# Nanobody mutations at an interface with a HigB family toxin

The target is a type II toxin-antitoxin system HigB family toxin from Alphaproteobacteria.

Target sequence: MRVIARNVLLTYARVHAETAIPLERWYRLVRAANWTSMDDIRRAAPKSKVLNRDRIRFEVAGGDYRLIAAFDFRRQIAFVKFIGTHAEYDAIDALTVARF

Starting nanobody, numbered sequentially along the chain: QVQLQESGGGLVAAGGSLRLSCAASGNPSKIFETGWYRQAPGKERELVASIIADGTTNYADSVKGRFTISRDNAKNTVYLAMASLKPEDTAVYYCAAETAALAGRFITNERYYKYWGQGTQVTVSS

Structure prediction before any mutation:
């Protein structure tokens, strides 16, 4: 699947060096995938949590970090919406963060 | 914890210029995005400009071409250069910072900024 935007992942990893390898793994997992449902994502990332029809939260770097992505299965695109610590994630509305 | 301190506000004639500074301390290396907000009396706080850690900037339409946001990483300071000031730019200006990445668009909702300065008054006389 296409990942939009990769530069956010790279920039966050420069600021939070401990996320560099986990975010690269997440990126490569999604890039290699052809998921058609949330169930496909859940099988590949069992610690993920489906939030709604198009959003899913991932655990990154041993669960210290959270990533929210919105998925367009028809277009095969993953939109990165949020990257932050567990505590920062708890302080936001996961359903609406970075809504266009 | 991140602490923010604004400076550089004051009284200026219309058409004049000011430069605001936002000095970050505590743990400023973890800042992903810094924004300038302003609030005029009786109005809601509004985004003026923001800058993310890769240097990408965003501006409110009302200030485009007149205001410039920049960052000095060595000083942990973000600047707002304000030119061609108008009476409607009169407000308290606030610096805000966030350590999380909110991808897609710049943070426009102030509730997503965790860290805030105390504000600095800018007054533009006609």
């Amino acid at each position: 699947m296409r990942v939009i935007a990769r530069n956010v992942l790279l920039t966050y990893a420069r600021v939070h060096a401990e996320t560099a390898i986990p975010l690269e793994r997440w990126y490569r997992l999604v890039r290699a995938a052809n998921w058609t449902s949330m169930d496909d994502i859940r099988r590949a990332a069992p610690k993920s949590k489906v939030l709604n029809r198009d959003r899913i939260r991932f655990e990154v770097a041993g669960g210290d970090y959270r990533l929210i992505a919105a998925f367009d299965f028809r277009r095969q695109i993953a939109f990165v919406k949020f990257i932050g610590t567990h505590a920062e994630y708890d302080a936001i509305d996961a359903l609406t963060v970075a809504r266009f | 914890q991140v602490q923010l301190q604004e400076s550089g506000g004051g009284l200026v004639a219309a058409g004049g210029s000011l430069r605001l500074s936002c000095a970050a301390s505590g743990n400023p290396s973890k800042i992903f995005e810094t924004g300038w907000y302003r609030q005029a009396p009786g109005k809601e706080r509004e985004l003026v400009a923001s800058i993310i850690a890769d240097g990408t900037t965003n501006y409110a339409d009302s200030v485009k071409g007149r205001f410039t946001i920049s960052r000095d990483n060595a000083k942990n300071t973000v600047y707002l250069a304000m030119a061609s000031l108008k009476p409607e730019d009169t407000a308290v200006y606030y610096c805000a910072a966030e350590t999380a990445a909110l991808a897609g668009r710049f943070i426009t909702n102030e509730r997503y900024y965790k860290y805030w300065g105390q504000g600095t008054q800018v007054t533009v006389s006609s």

All structures and effects on binding here are a model's predictions, plausible estimates rather than measurements.

## CDR1 and its neighbors along the target helix

The first design, F32L, was computed to be unfavorable relative to the starting nanobody. Phe32 in CDR1 had rested against the target's Thr11 and Tyr12, and with leucine the complex could not be placed reliably. A broad aromatic ring probably covered this helical surface better than a smaller, branched side chain.

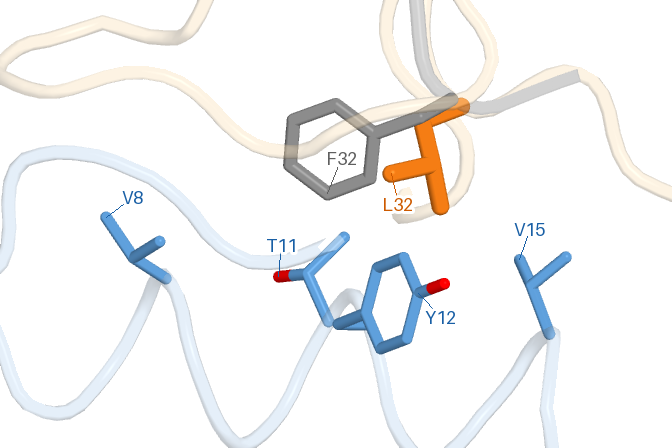
F32L near target Val8, Thr11, Tyr12 and Val15, with the old side chain gray, the new one orange and target residues blue. In every panel, a dashed line is a polar contact in that particular model; only those that persist from model to model count as bonds in the text.

K30R was computed to be favorable and became the running best. Lys30 had only leaned on the target's His16. Arg30 kept that contact, added a hydrogen bond to the histidine and formed a salt bridge with target Glu18. Since both side chains are positive, the gain likely came from arginine's reach and its several hydrogen bond donors.

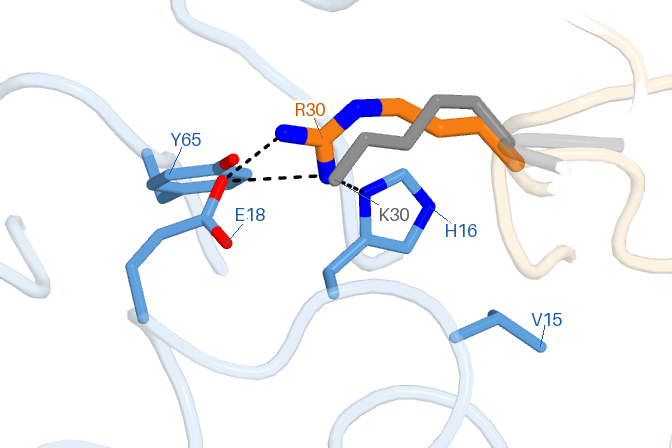
K30R with target Val15, His16, Glu18 and Tyr65.

Combining F32W, A53E and A101G gave a strongly unfavorable prediction. In the running best, Phe32 had covered target Thr11 and Tyr12, and the backbone of Ala53 had hydrogen bonded to target Arg14. Ala101 had touched target Tyr12 and Ile83 while pairing backbones with the latter. The variant had no dependable binding geometry, and the blame could not be divided among the added bulk, new charge and extra flexibility.

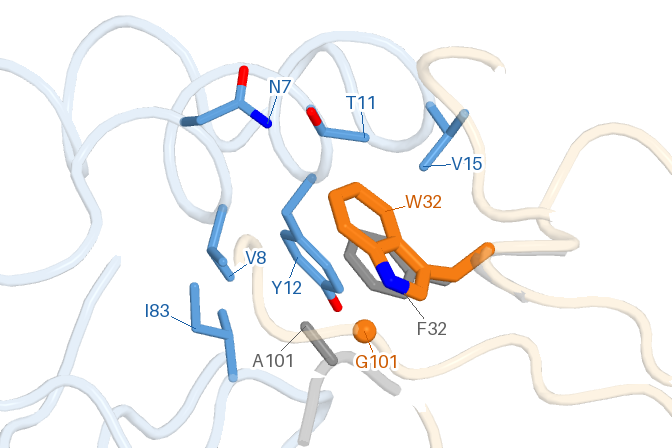
A101G and F32W, overlaid on the earlier pose, with target Thr11, Tyr12, Val15 and Ile83.

S29N was computed to be essentially neutral, so it was not kept. Serine and asparagine both merely grazed the target's Val15, which suggested that little depended on this swap of small polar residues.

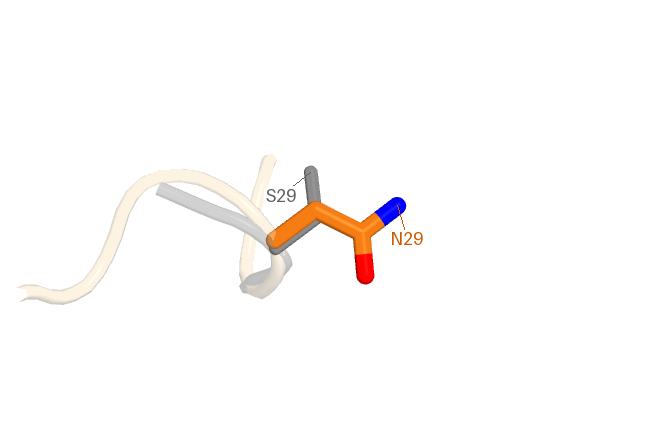
S29N, with no target residue near enough to draw.

## CDR3 and the surrounding loops at the target's strand

A101N came out as strongly unfavorable in the calculation. The nanobody's Ala101 had sat against target Tyr12 and Ile83, with a backbone hydrogen bond to Ile83, whereas the asparagine variant yielded no trustworthy pose. Burying a polar amide among these largely nonpolar side chains may have cost more than it could return.

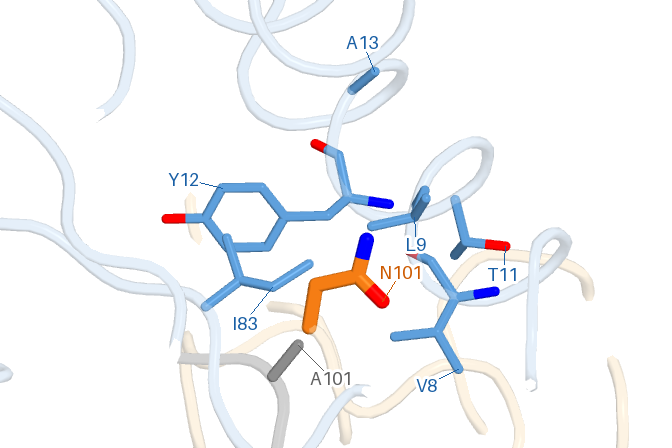
A101N, overlaid on the earlier pose, with target Val8, Tyr12 and Ile83.

The next design carried F32L, D54P and N109S, a set computed to be very unfavorable. Beforehand, Phe32 had contacted target Thr11 and Tyr12, Asp54 had touched Thr11 and hydrogen bonded to target Asn7, and Asn109 had lacked a steady partner. The new complex was too uncertain to interpret. F32L had already scored poorly alone, and proline could not have supplied aspartate's polar side chain, but the individual costs were not separated.

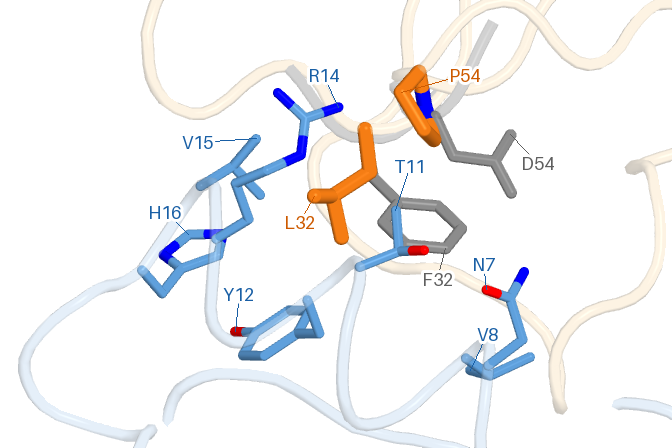
F32L and D54P, overlaid on the earlier pose, with target Asn7, Thr11 and Tyr12.

For I107P, the computed effect was also strongly unfavorable. Ile107 had made no consistent contact with the target, so the contacts did not explain why the model could no longer place the nanobody with confidence. Proline restricts the backbone and removes its amide hydrogen, which may have disturbed the shape of CDR3.

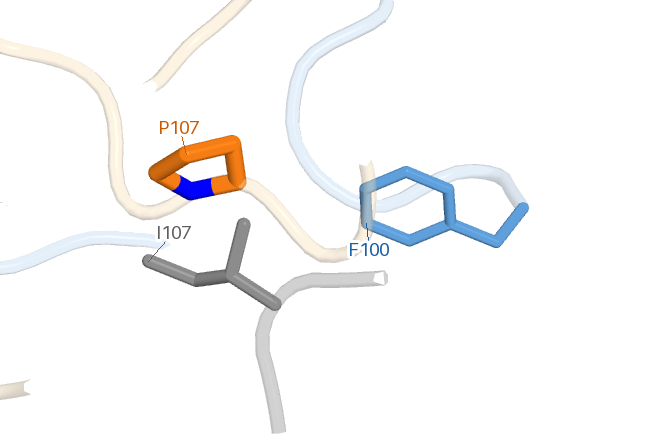
I107P, overlaid on the earlier pose, with target Phe100.

A101F was computed to make little difference, and alanine stayed. Phenylalanine preserved the contacts with target Tyr12 and Ile83, including the backbone bond, and also reached target Val8, Val80, Lys81 and Phe82. With so large a ring accommodated, the trouble with asparagine looked more like polarity than size. The wider contact nevertheless brought no predicted gain.

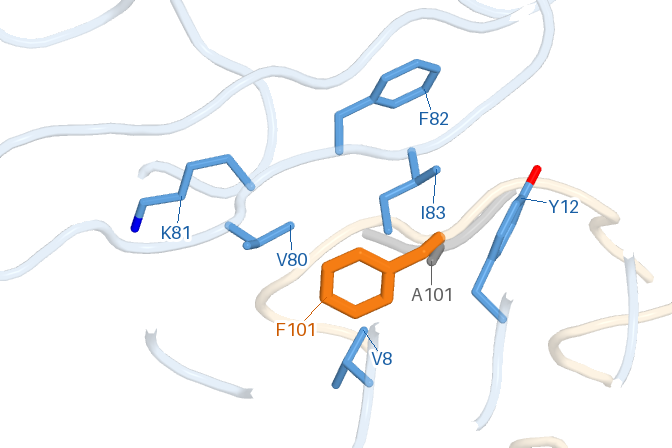
A101F with target Val8, Tyr12, Val80, Lys81, Phe82 and Ile83.

One position along, L102I was computed to be favorable and joined K30R in the running best. Leu102 had rested on target Val97, while isoleucine touched both Val97 and Ala98. Moving the branch closer to the backbone apparently fitted this nonpolar loop better without adding volume.

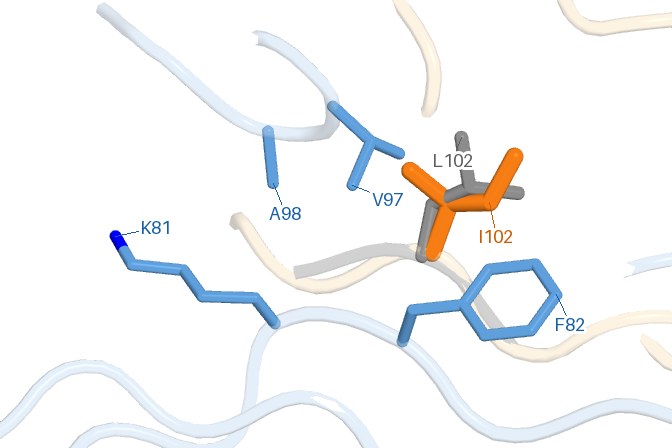
L102I with target Lys81, Phe82, Val97 and Ala98.

The prediction for A100G was markedly unfavorable. The nanobody's Ala100 had pressed against target Phe82, but glycine only brushed target Tyr12, Ile83, Gly84 and Glu88. Neighboring Ala101 also lost its packing against Ile83. In this sequence, removing one methyl group seemed to loosen the loop with nothing to compensate.

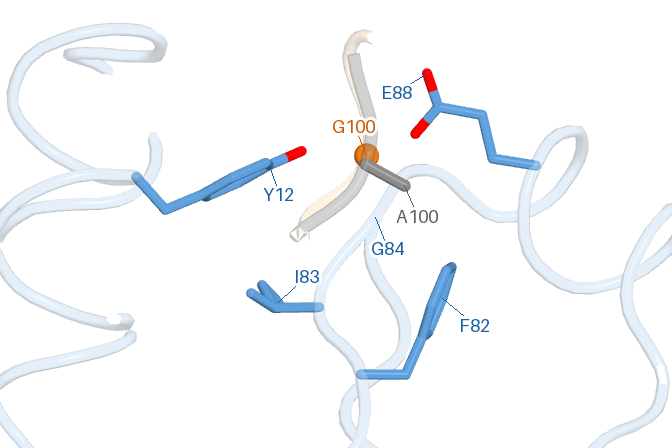
A100G with target Tyr12, Phe82, Ile83, Gly84 and Glu88.

## The CDR1 backbone

P28A was computed to be favorable and was carried into the running best. Neither proline nor alanine made steady contact with the target, so any benefit was presumably indirect. Releasing the proline constraint might have helped CDR1 position Arg30 and Phe32.

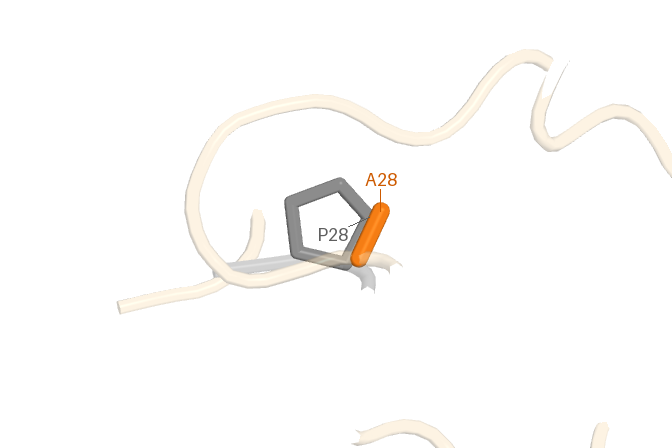
P28A, with no target residue close enough to show.

With I31P, the model returned a strongly unfavorable result. Ile31 had only skimmed target Val15, and proline had no lasting contact. The larger change was next door: Arg30 gained packing and a hydrogen bond at Val15, but lost its packing and backbone bond with target His16 and a hydrogen bond to target Tyr65. Proline appeared to have pulled the arginine out of its preferred arrangement.

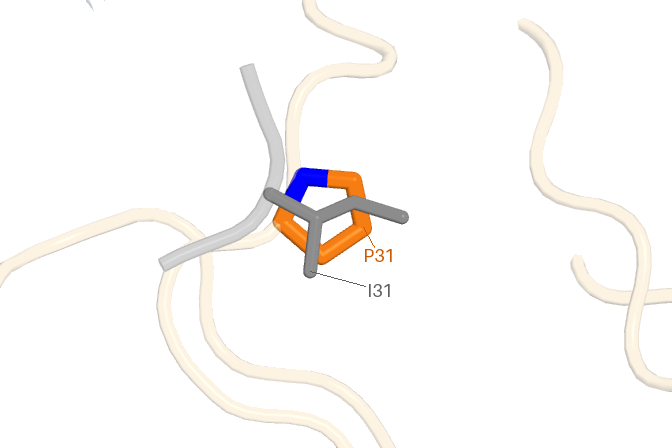
I31P, with no target residue within drawing range.

## Around the target's Glu88, His16 and Val15

Together, N58G, E98A and A100G were computed to be favorable, and all three entered the running best. Position 58 had no steady target contact before or after. The nanobody's Glu98 had lain near the target's Glu88, and alanine removed that pairing of negative charges. Gly100 gave up alanine's contact with target Phe82 but made a backbone hydrogen bond to Glu88.

The gain came despite the loss of three other contacts: Asp54 with target Asn7, the packing of Ala101 on target Ile83, and Tyr112 with target Val97. Because A100G alone had been so costly, its effect likely depended on context. Relieving the repulsion may have let the glycine backbone approach Glu88, although neither E98A nor N58G was tested alone.

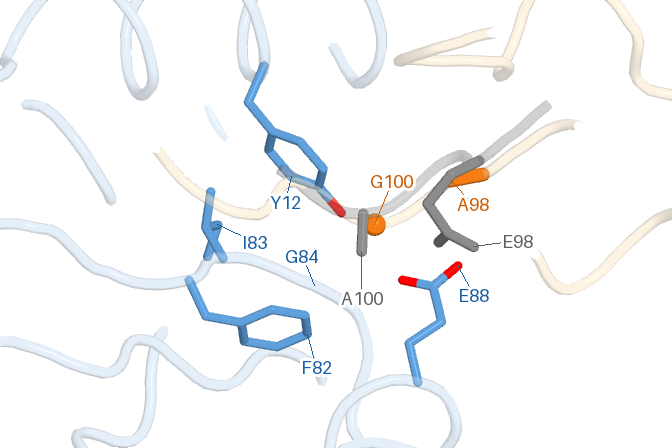
A100G and E98A with target Tyr12, Phe82, Ile83, Gly84 and Glu88.

R30Y was computed to be highly unfavorable. Arg30 had held target His16 through packing and through backbone and side-chain hydrogen bonds, while also bonding to target Tyr65 and forming the Glu18 salt bridge. Tyrosine simply lay against Val15 and His16. A neutral ring was evidently a poor substitute for that polar network.

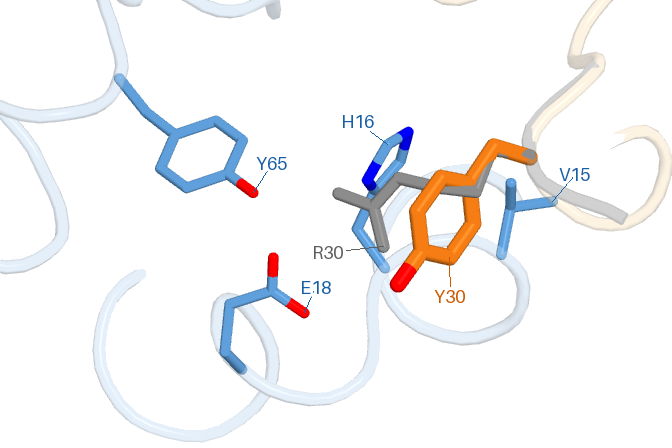
R30Y with target Val15, His16, Glu18 and Tyr65.

In CDR2, A53G drew a strongly unfavorable prediction. Ala53 had made only glancing contact with target Thr11 and Val15, yet the glycine variant had no reliable pose. Such light contacts hardly accounted for the result, and a more flexible loop was one possible cause.

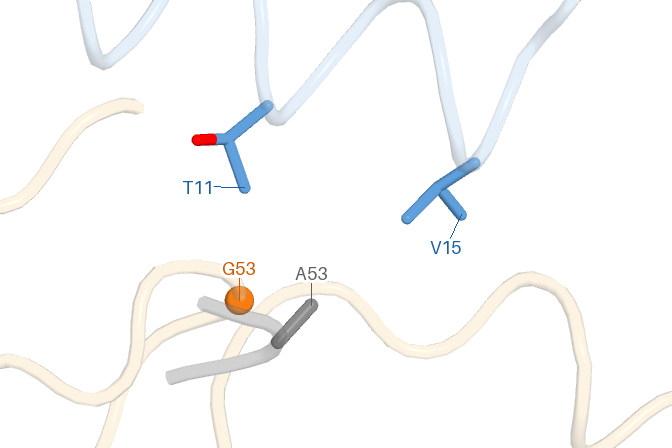
A53G with target Thr11 and Val15.

T99Y was computed to be unfavorable by a wide margin. The nanobody's Thr99 had linked two parts of the target, bonding to His16 through its backbone and also to Glu88. Tyrosine lost both hydrogen bonds and only grazed those residues and Tyr12. Its hydroxyl sits much farther from the backbone, probably too far to do threonine's job.

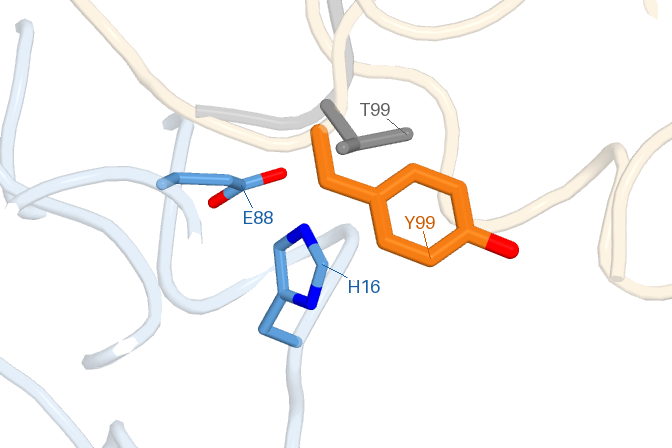
T99Y with target His16 and Glu88.

## The whole interface and what the target wants

The best design overall carried P28A, K30R, N58G, E98A, A100G and L102I. It was computed to be far more favorable than the start, with a confidently modelled interface.

Final sequence: QVQLQESGGGLVAAGGSLRLSCAASGNASRIFETGWYRQAPGKERELVASIIADGTTGYADSVKGRFTISRDNAKNTVYLAMASLKPEDTAVYYCAAATGAIAGRFITNERYYKYWGQGTQVTVSS

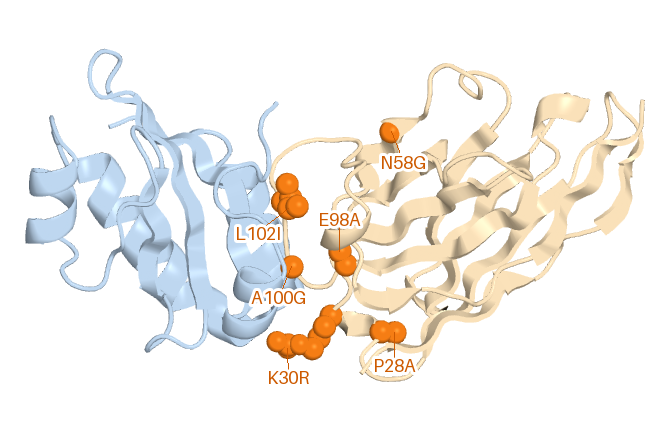
The final complex, with the target pale blue, the nanobody pale orange and side chains that differ from the start as orange spheres.

On the target's helical side, the predictions favored arginine at nanobody position 30, engaging His16, Glu18 and Tyr65, over lysine or tyrosine. They favored phenylalanine over leucine at 32, against Thr11 and Tyr12, with Asp54 also resting on Thr11.

In CDR3, they favored a short hydrogen-bonding residue at 99, with threonine linking target His16 and Glu88. Position 101 suited a nonpolar side chain, small or large, and 102 suited isoleucine against target Phe82, Val97 and Ala98. The backbones of Ala101 and Ala103 paired with target Ile83 and Lys81. Glycine at 100 was favored only alongside E98A and N58G, which tentatively argued for keeping negative charge away from target Glu88.

The predictions argued against asparagine at 101, tyrosine at 99, proline at 31 or 107, and glycine at 53, while preferring alanine to proline at 28. Those last four positions touched the target lightly or not at all, so preserving a suitable loop shape appeared to matter along with the contacts themselves.